# Shaping a minibinder against an MmcQ/YjbR family protein

The target is an MmcQ/YjbR family DNA-binding protein from Actinomycetes.

Target sequence: MRSPGGADEKRGDESGDEVIMTKRKRKARASDVDEIAGALPETELGHSWGDRPTWKVRGKGFLLYRMPHKTAIDPETGEMWDDLLVVITPDMGVKQSLVEADNPFFTIDHFRNHPGVLVRLSRLGEIDRDELEEIITEAWAAKAPKKLAREFFGE

The site spans several strands, their neighboring loops and a helix lysine, K143. It includes a loop tryptophan (W49), hydrophobic strand residues (F62, L63, L64, I88) and many basic or polar side chains, among them R52, R66, H69, H110 and H114.

Starting binder, 63 residues: WSRRFRRFYRKNRKEIKRVAREAKAANDPDAFEDAGYEIVERDGGDPAEDYFAFIFEPELFLD

Folding the sequences together gives this model.
Amino acid sequence: MRSPGGADEKRGDESGDEVIMTKRKRKARASDVDEIAGALPETELGHSWGDRPTWKVRGKGFLLYRMPHKTAIDPETGEMWDDLLVVITPDMGVKQSLVEADNPFFTIDHFRNHPGVLVRLSRLGEIDRDELEEIITEAWAAKAPKKLAREFFGE
Amino acid sequence: WSRRFRRFYRKNRKEIKRVAREAKAANDPDAFEDAGYEIVERDGGDPAEDYFAFIFEPELFLD
Repeated sequence: MRSPGGADEKRGDESGDEVIMTKRKRKARASDVDEIAGALPETELGHSWGDRPTWKVRGKGFLLYRMPHKTAIDPETGEMWDDLLVVITPDMGVKQSLVEADNPFFTIDHFRNHPGVLVRLSRLGEIDRDELEEIITEAWAAKAPKKLAREFFGE
Repeated sequence: WSRRFRRFYRKNRKEIKRVAREAKAANDPDAFEDAGYEIVERDGGDPAEDYFAFIFEPELFLD
């Protein structure tokens, strides 16, 4: 760690800082979803109804790729979204915080009673990869056995 | 499975199996989930927990 008298008194003056900022600011993309979910402990890519790919931790789903459906229509094109991801949240409060914030996560009436949010894969570039990782990890933790989650977080 | 969830399912099993068969024939999981929500709203004890089964664990009701 550098002291105040060291070379690191200004942000962005060192190549290390630029790399860290670039990595932290790297935008998410669709391929990050499976990479993040697959790196978490004891996960597997399975399926649910209609051959929907569904990531599960010890048999409990925490995110799924949704089929196009009339419950989710793009208001700009009139077409059913075909690139939706559904991610659970730990509770309705976290859901509300996500959908109210300036990000691409939203909800639909179909899910009004379930702690989960939707996002378009094509809109993931509106958030940082680190943000997507936090959201998916929290979804995993909500369904993982508590001992497994504690071990992951070093508790 | 909680006792409450098992009671809910047993009470509504005929209707749940009918809507599951219809939605499976149409390959429309959202139709199953919509019908499931109506049943949960009518008879469920914990809508968030009960509705979760229709979304993420539909295989409980299929076959």

The binder has three helices and meets the target mainly through helix 2, helix 3 and adjacent loops. All structures here are computed rather than measured, as is every verdict on whether an edit strengthens binding, weakens it or leaves it alone. Each variant is made from and compared with the incumbent, the best design so far.

## The binding faces of helices 2 and 3

What does F52E, in binder helix 3, do to predicted affinity?

Result: Predicted affinity increases, and this variant becomes the incumbent. The phenylalanine simply rests against target K143. Glutamate keeps that contact, adds a salt bridge to the lysine, and touches and hydrogen-bonds to target H114. Elsewhere, binder E57 gains a salt bridge with target K56. A polar side chain appears to make better use of these neighbors than a plain aromatic ring.

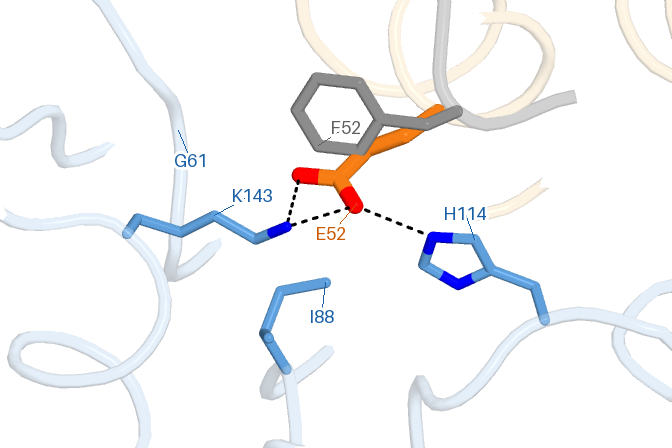
F52E beside target G61, I88, H114 and K143, with the old side chain gray, the new one orange and target residues blue. These views use one predicted model apiece and draw its polar contacts as dashes; a bond that most other predictions lack is treated as absent in the text.

How does F32M, in helix 2, compare with the incumbent?

Result: Computed binding goes down sharply. Binder F32 lies against target W49, and with methionine the binder cannot be placed reliably. Both residues are hydrophobic, so the ring's flat, rigid shape may be what suits the tryptophan.

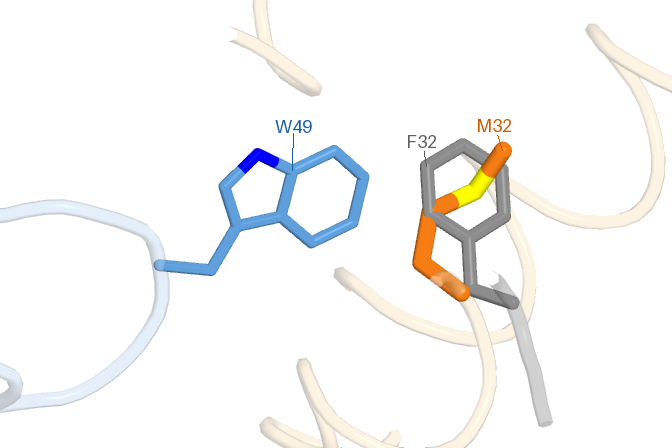
F32M with target W49.

What follows from P47H in helix 3?

Result: Predicted affinity decreases. The proline has no steady target contact, and histidine only grazes target N113. Salt bridges appear from binder E33 to target R66 and from binder E41 to target R112, but binder E52 loses its hydrogen bond to target H114, and binder Y37 leaves target N113. Those losses may outweigh the gains.

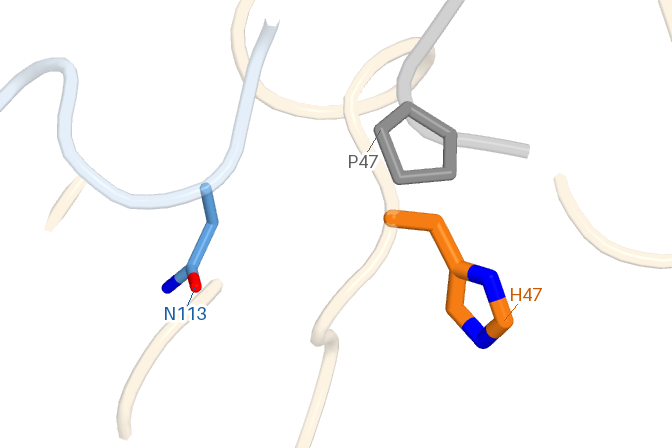
P47H with target N113.

Does P58F, in the loop after helix 3, move computed binding up or down?

Result: It goes far down. Binder P58 sits against target S48 and W49, and the variant yields no dependable model of the complex. Proline's compact ring may both fit this spot and hold the loop in shape, which a bulkier phenylalanine would struggle to do.

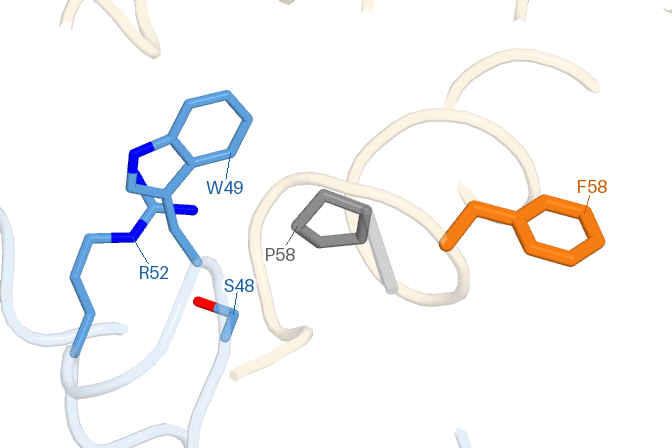
P58F, laid onto the earlier design's pose, near target S48, W49 and R52.

What happens when D30Q removes a charge from helix 2?

Result: Predicted affinity decreases. The aspartate forms a salt bridge with target R66 and hydrogen bonds with H69 and T71. Glutamine still touches R66 and H69, but trades those bonds for a hydrogen bond to the target's M67 backbone. A neutral amide seems a poorer match for this basic, polar cluster.

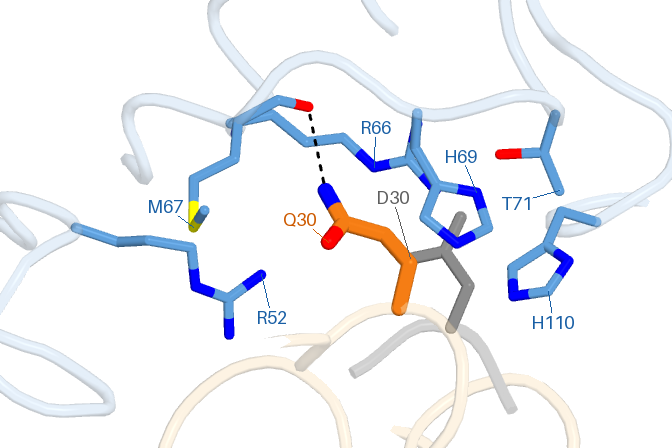
D30Q among target R66, M67, H69 and T71.

How does the binder respond to I55D in helix 3?

Result: Computed binding drops steeply. Binder I55 nestles against target F111 and H114 while its backbone hydrogen-bonds to target R52. With aspartate, the binding arrangement becomes uncertain. A likely cost is putting a charge that prefers water where a hydrophobic side chain covers aromatic rings.

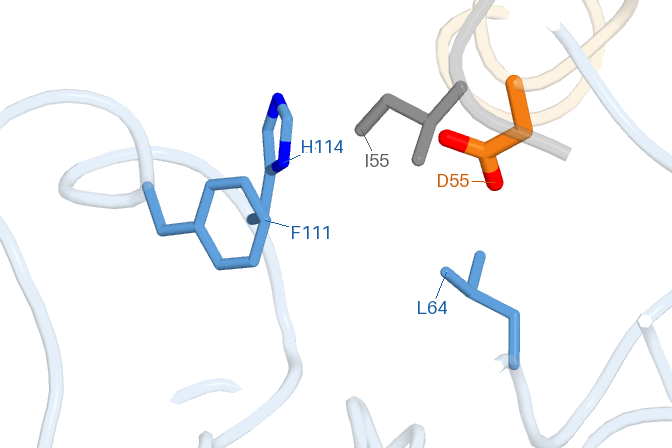
I55D beside target L64, F111 and H114.

And what of I55V at the same position?

Result: Predicted affinity decreases, though less than with aspartate. Valine keeps isoleucine's branching and hydrophobic character but is one carbon smaller, and again no reliable placement emerges. Together, the two variants suggest that contact with target F111 and H114 depends on reach as well as hydrophobicity.

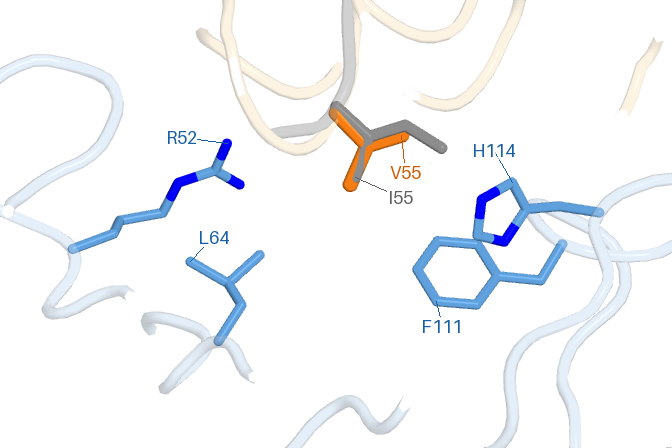
I55V beside target R52, L64, F111 and H114.

## The turn into helix 2

What is the effect of N27G, in the loop between helices 1 and 2?

Result: Computed binding goes down. In the incumbent, N27 hydrogen-bonds to target W49, whereas the variant has no well-defined position on the target. Glycine removes the polar side chain and frees the backbone, and either change could be responsible.

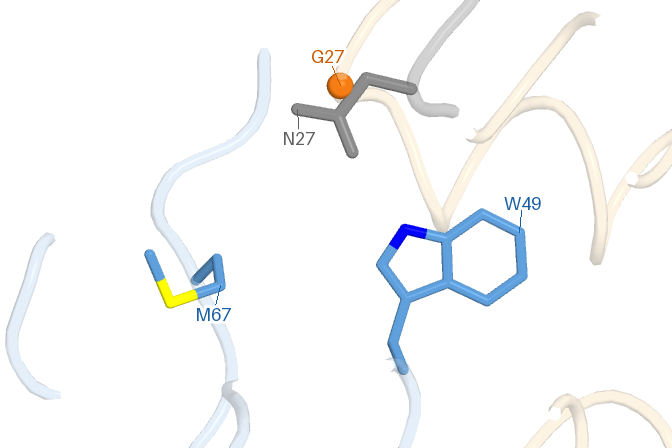
N27G near target W49 and M67.

How does P29S, at the start of helix 2, fare?

Result: Predicted affinity decreases. Proline touches both W49 and M67 of the target, while serine keeps only the W49 contact. The small polar side chain probably offers too little hydrophobic surface to span the pair. The incumbent still carries F52E alone.

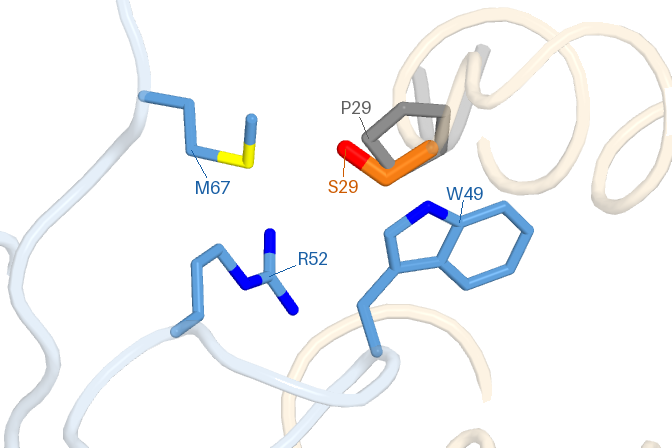
P29S with target W49, R52 and M67.

## The helices opposite the target's histidines

What does E52H do in helix 3?

Result: Computed binding goes up, and H52 is carried forward. Histidine gives up the salt bridge to target K143 but still touches that lysine and keeps the hydrogen bond to target H114. It adds a hydrogen bond to the target's G61 backbone, while binder F56 gains contacts with target V86 and H114. Hydrogen bonding and fit seem to matter more here than negative charge.

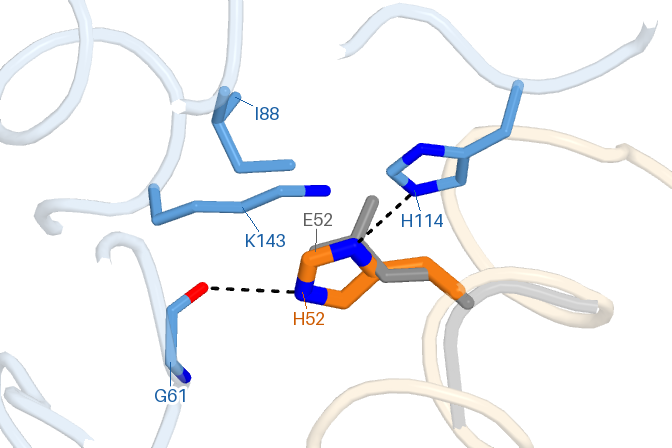
E52H among target G61, I88, H114 and K143.

Where does D30Y, in helix 2, take predicted affinity?

Result: It decreases. Tyrosine hydrogen-bonds to target R52 and the M67 backbone, and lies along R66, M67 and H69. These contacts apparently do not repay the loss of aspartate's salt bridge to R66 and its hydrogen bonds to H69 and T71.

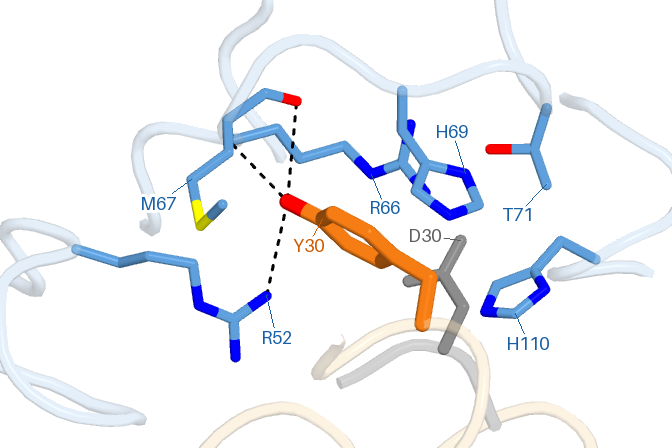
D30Y among target R52, R66, M67, H69 and T71.

How does D30L compare with the incumbent?

Result: Computed binding goes down by a wide margin. Leucine touches the same target residues as aspartate (R66, H69, T71 and H110), but makes no salt bridge or hydrogen bond. Glutamine and tyrosine each retain some hydrogen bonding, which may explain their milder losses. Merely filling this polar space appears insufficient.

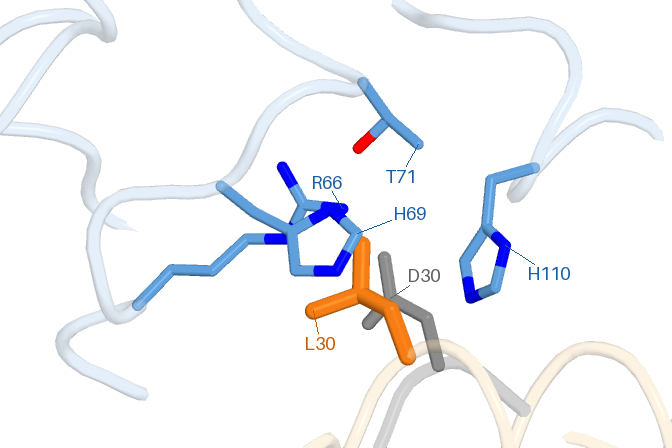
D30L among target R66, H69, T71 and H110.

What happens with P47I in helix 3?

Result: Predicted affinity increases, so I47 joins H52 in the incumbent. Proline now brushes target N113 and H114, and isoleucine makes similarly faint contact with N113 and P115. Some interactions elsewhere disappear, including the salt bridge from binder E57 to target K56. The contacts do not explain the gain. Removing proline is unlikely to be the whole reason, since histidine here lowers computed binding in an earlier incumbent.

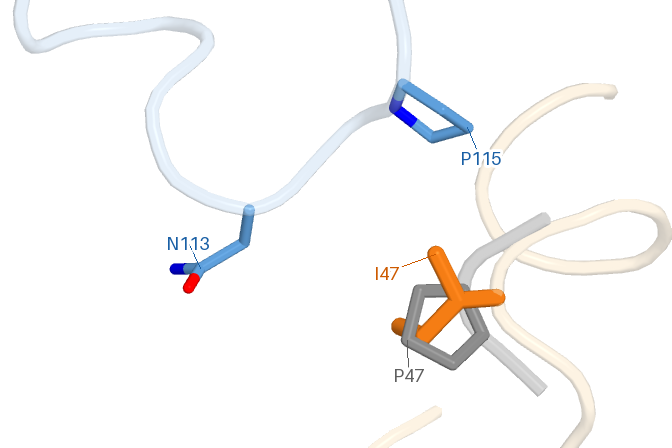
P47I near target N113 and P115.

What does E33N, in helix 2, do to computed binding?

Result: It falls greatly. Binder E33 forms a salt bridge with target R52 and a hydrogen bond with target H110, and with asparagine the complex cannot be modelled with confidence. Being shorter and uncharged, asparagine is probably unable to serve both partners.

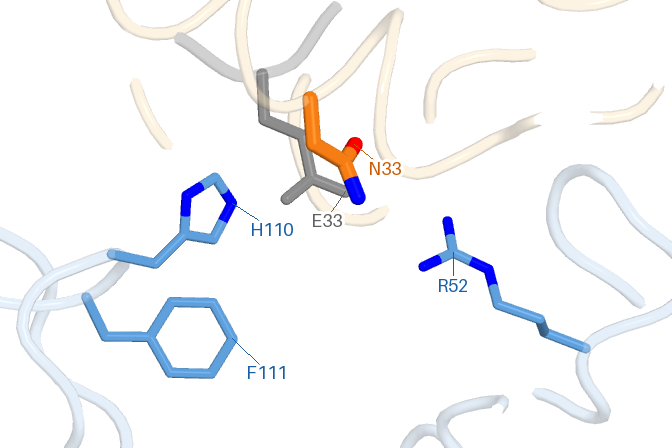
E33N beside target R52, H110 and F111.

## Helix 3 near target K143

How does H52F, which restores the starting residue, fare alongside I47?

Result: Predicted affinity decreases sharply. Phenylalanine keeps contact with target I88 and H114, but loses histidine's contact with K143 and its hydrogen bonds to H114 and the G61 backbone. Both glutamate and histidine outperform phenylalanine and both hydrogen-bond to H114, which points to polar bonding as the useful feature.

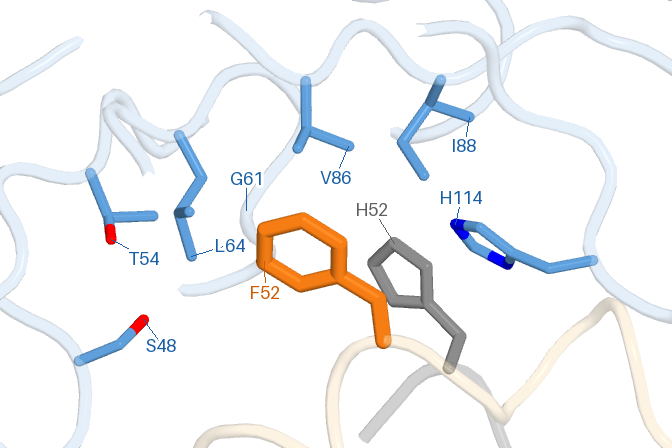
H52F with target G61, V86, I88 and H114.

What is the outcome of E49Y in helix 3?

Result: Computed binding goes down heavily. Binder E49 has only marginal contact with target K60, yet the variant has no trustworthy bound arrangement. Direct contacts do not account for so large an effect. Longer-range attraction to the target's lysines may be lost, or the ring may be hard to accommodate.

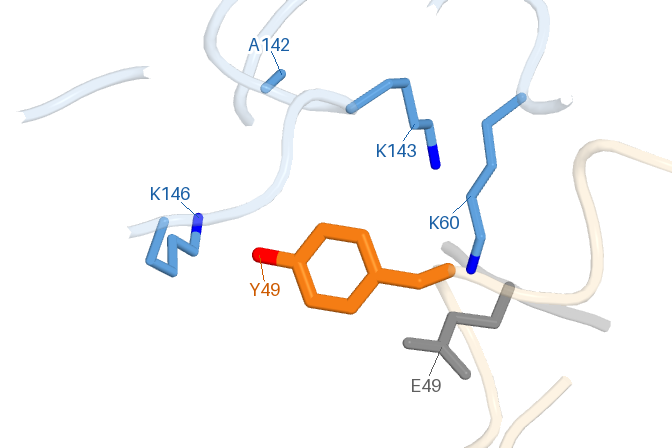
E49Y, laid onto the earlier design's pose, near target K60, A142, K143 and K146.

## The interface as a whole

The best design carries P47I and F52H, the latter reached by way of glutamate. Its predicted affinity is far above that of the starting binder, and its interface is modelled with confidence.

Final sequence: WSRRFRRFYRKNRKEIKRVAREAKAANDPDAFEDAGYEIVERDGGDIAEDYHAFIFEPELFLD

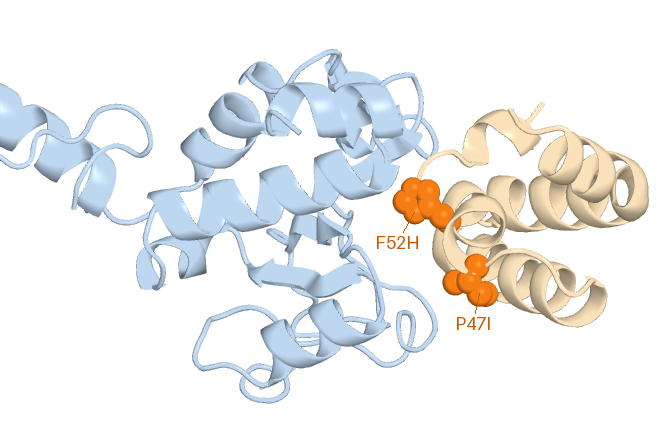
The final complex, with the target pale blue, the binder pale orange and the side chains changed by P47I and F52H as orange spheres.

On binder helix 2, the predictions favor acidic residues facing the target's arginines: D30 for R66, H69 and T71, and E33 for R52 and H110. Around target W49, they favor the binder's hydrogen-bonding N27, aromatic F32 and compact prolines at 29 and 58.

On helix 3, position 52 does best with histidine, a ring that can hydrogen-bond to both target H114 and the G61 backbone. Position 55 favors the hydrophobic reach of isoleucine. Binder F56 covers the target's hydrophobic strand residues, although no variant tests it. Isoleucine at 47 and glutamate at 49 are preferred for reasons the contacts leave open.

The predictions argue against neutralizing binder D30 or E33, shortening or charging I55, placing tyrosine at 49, disturbing the residues around target W49, or leaving position 52 without a side chain that can hydrogen-bond.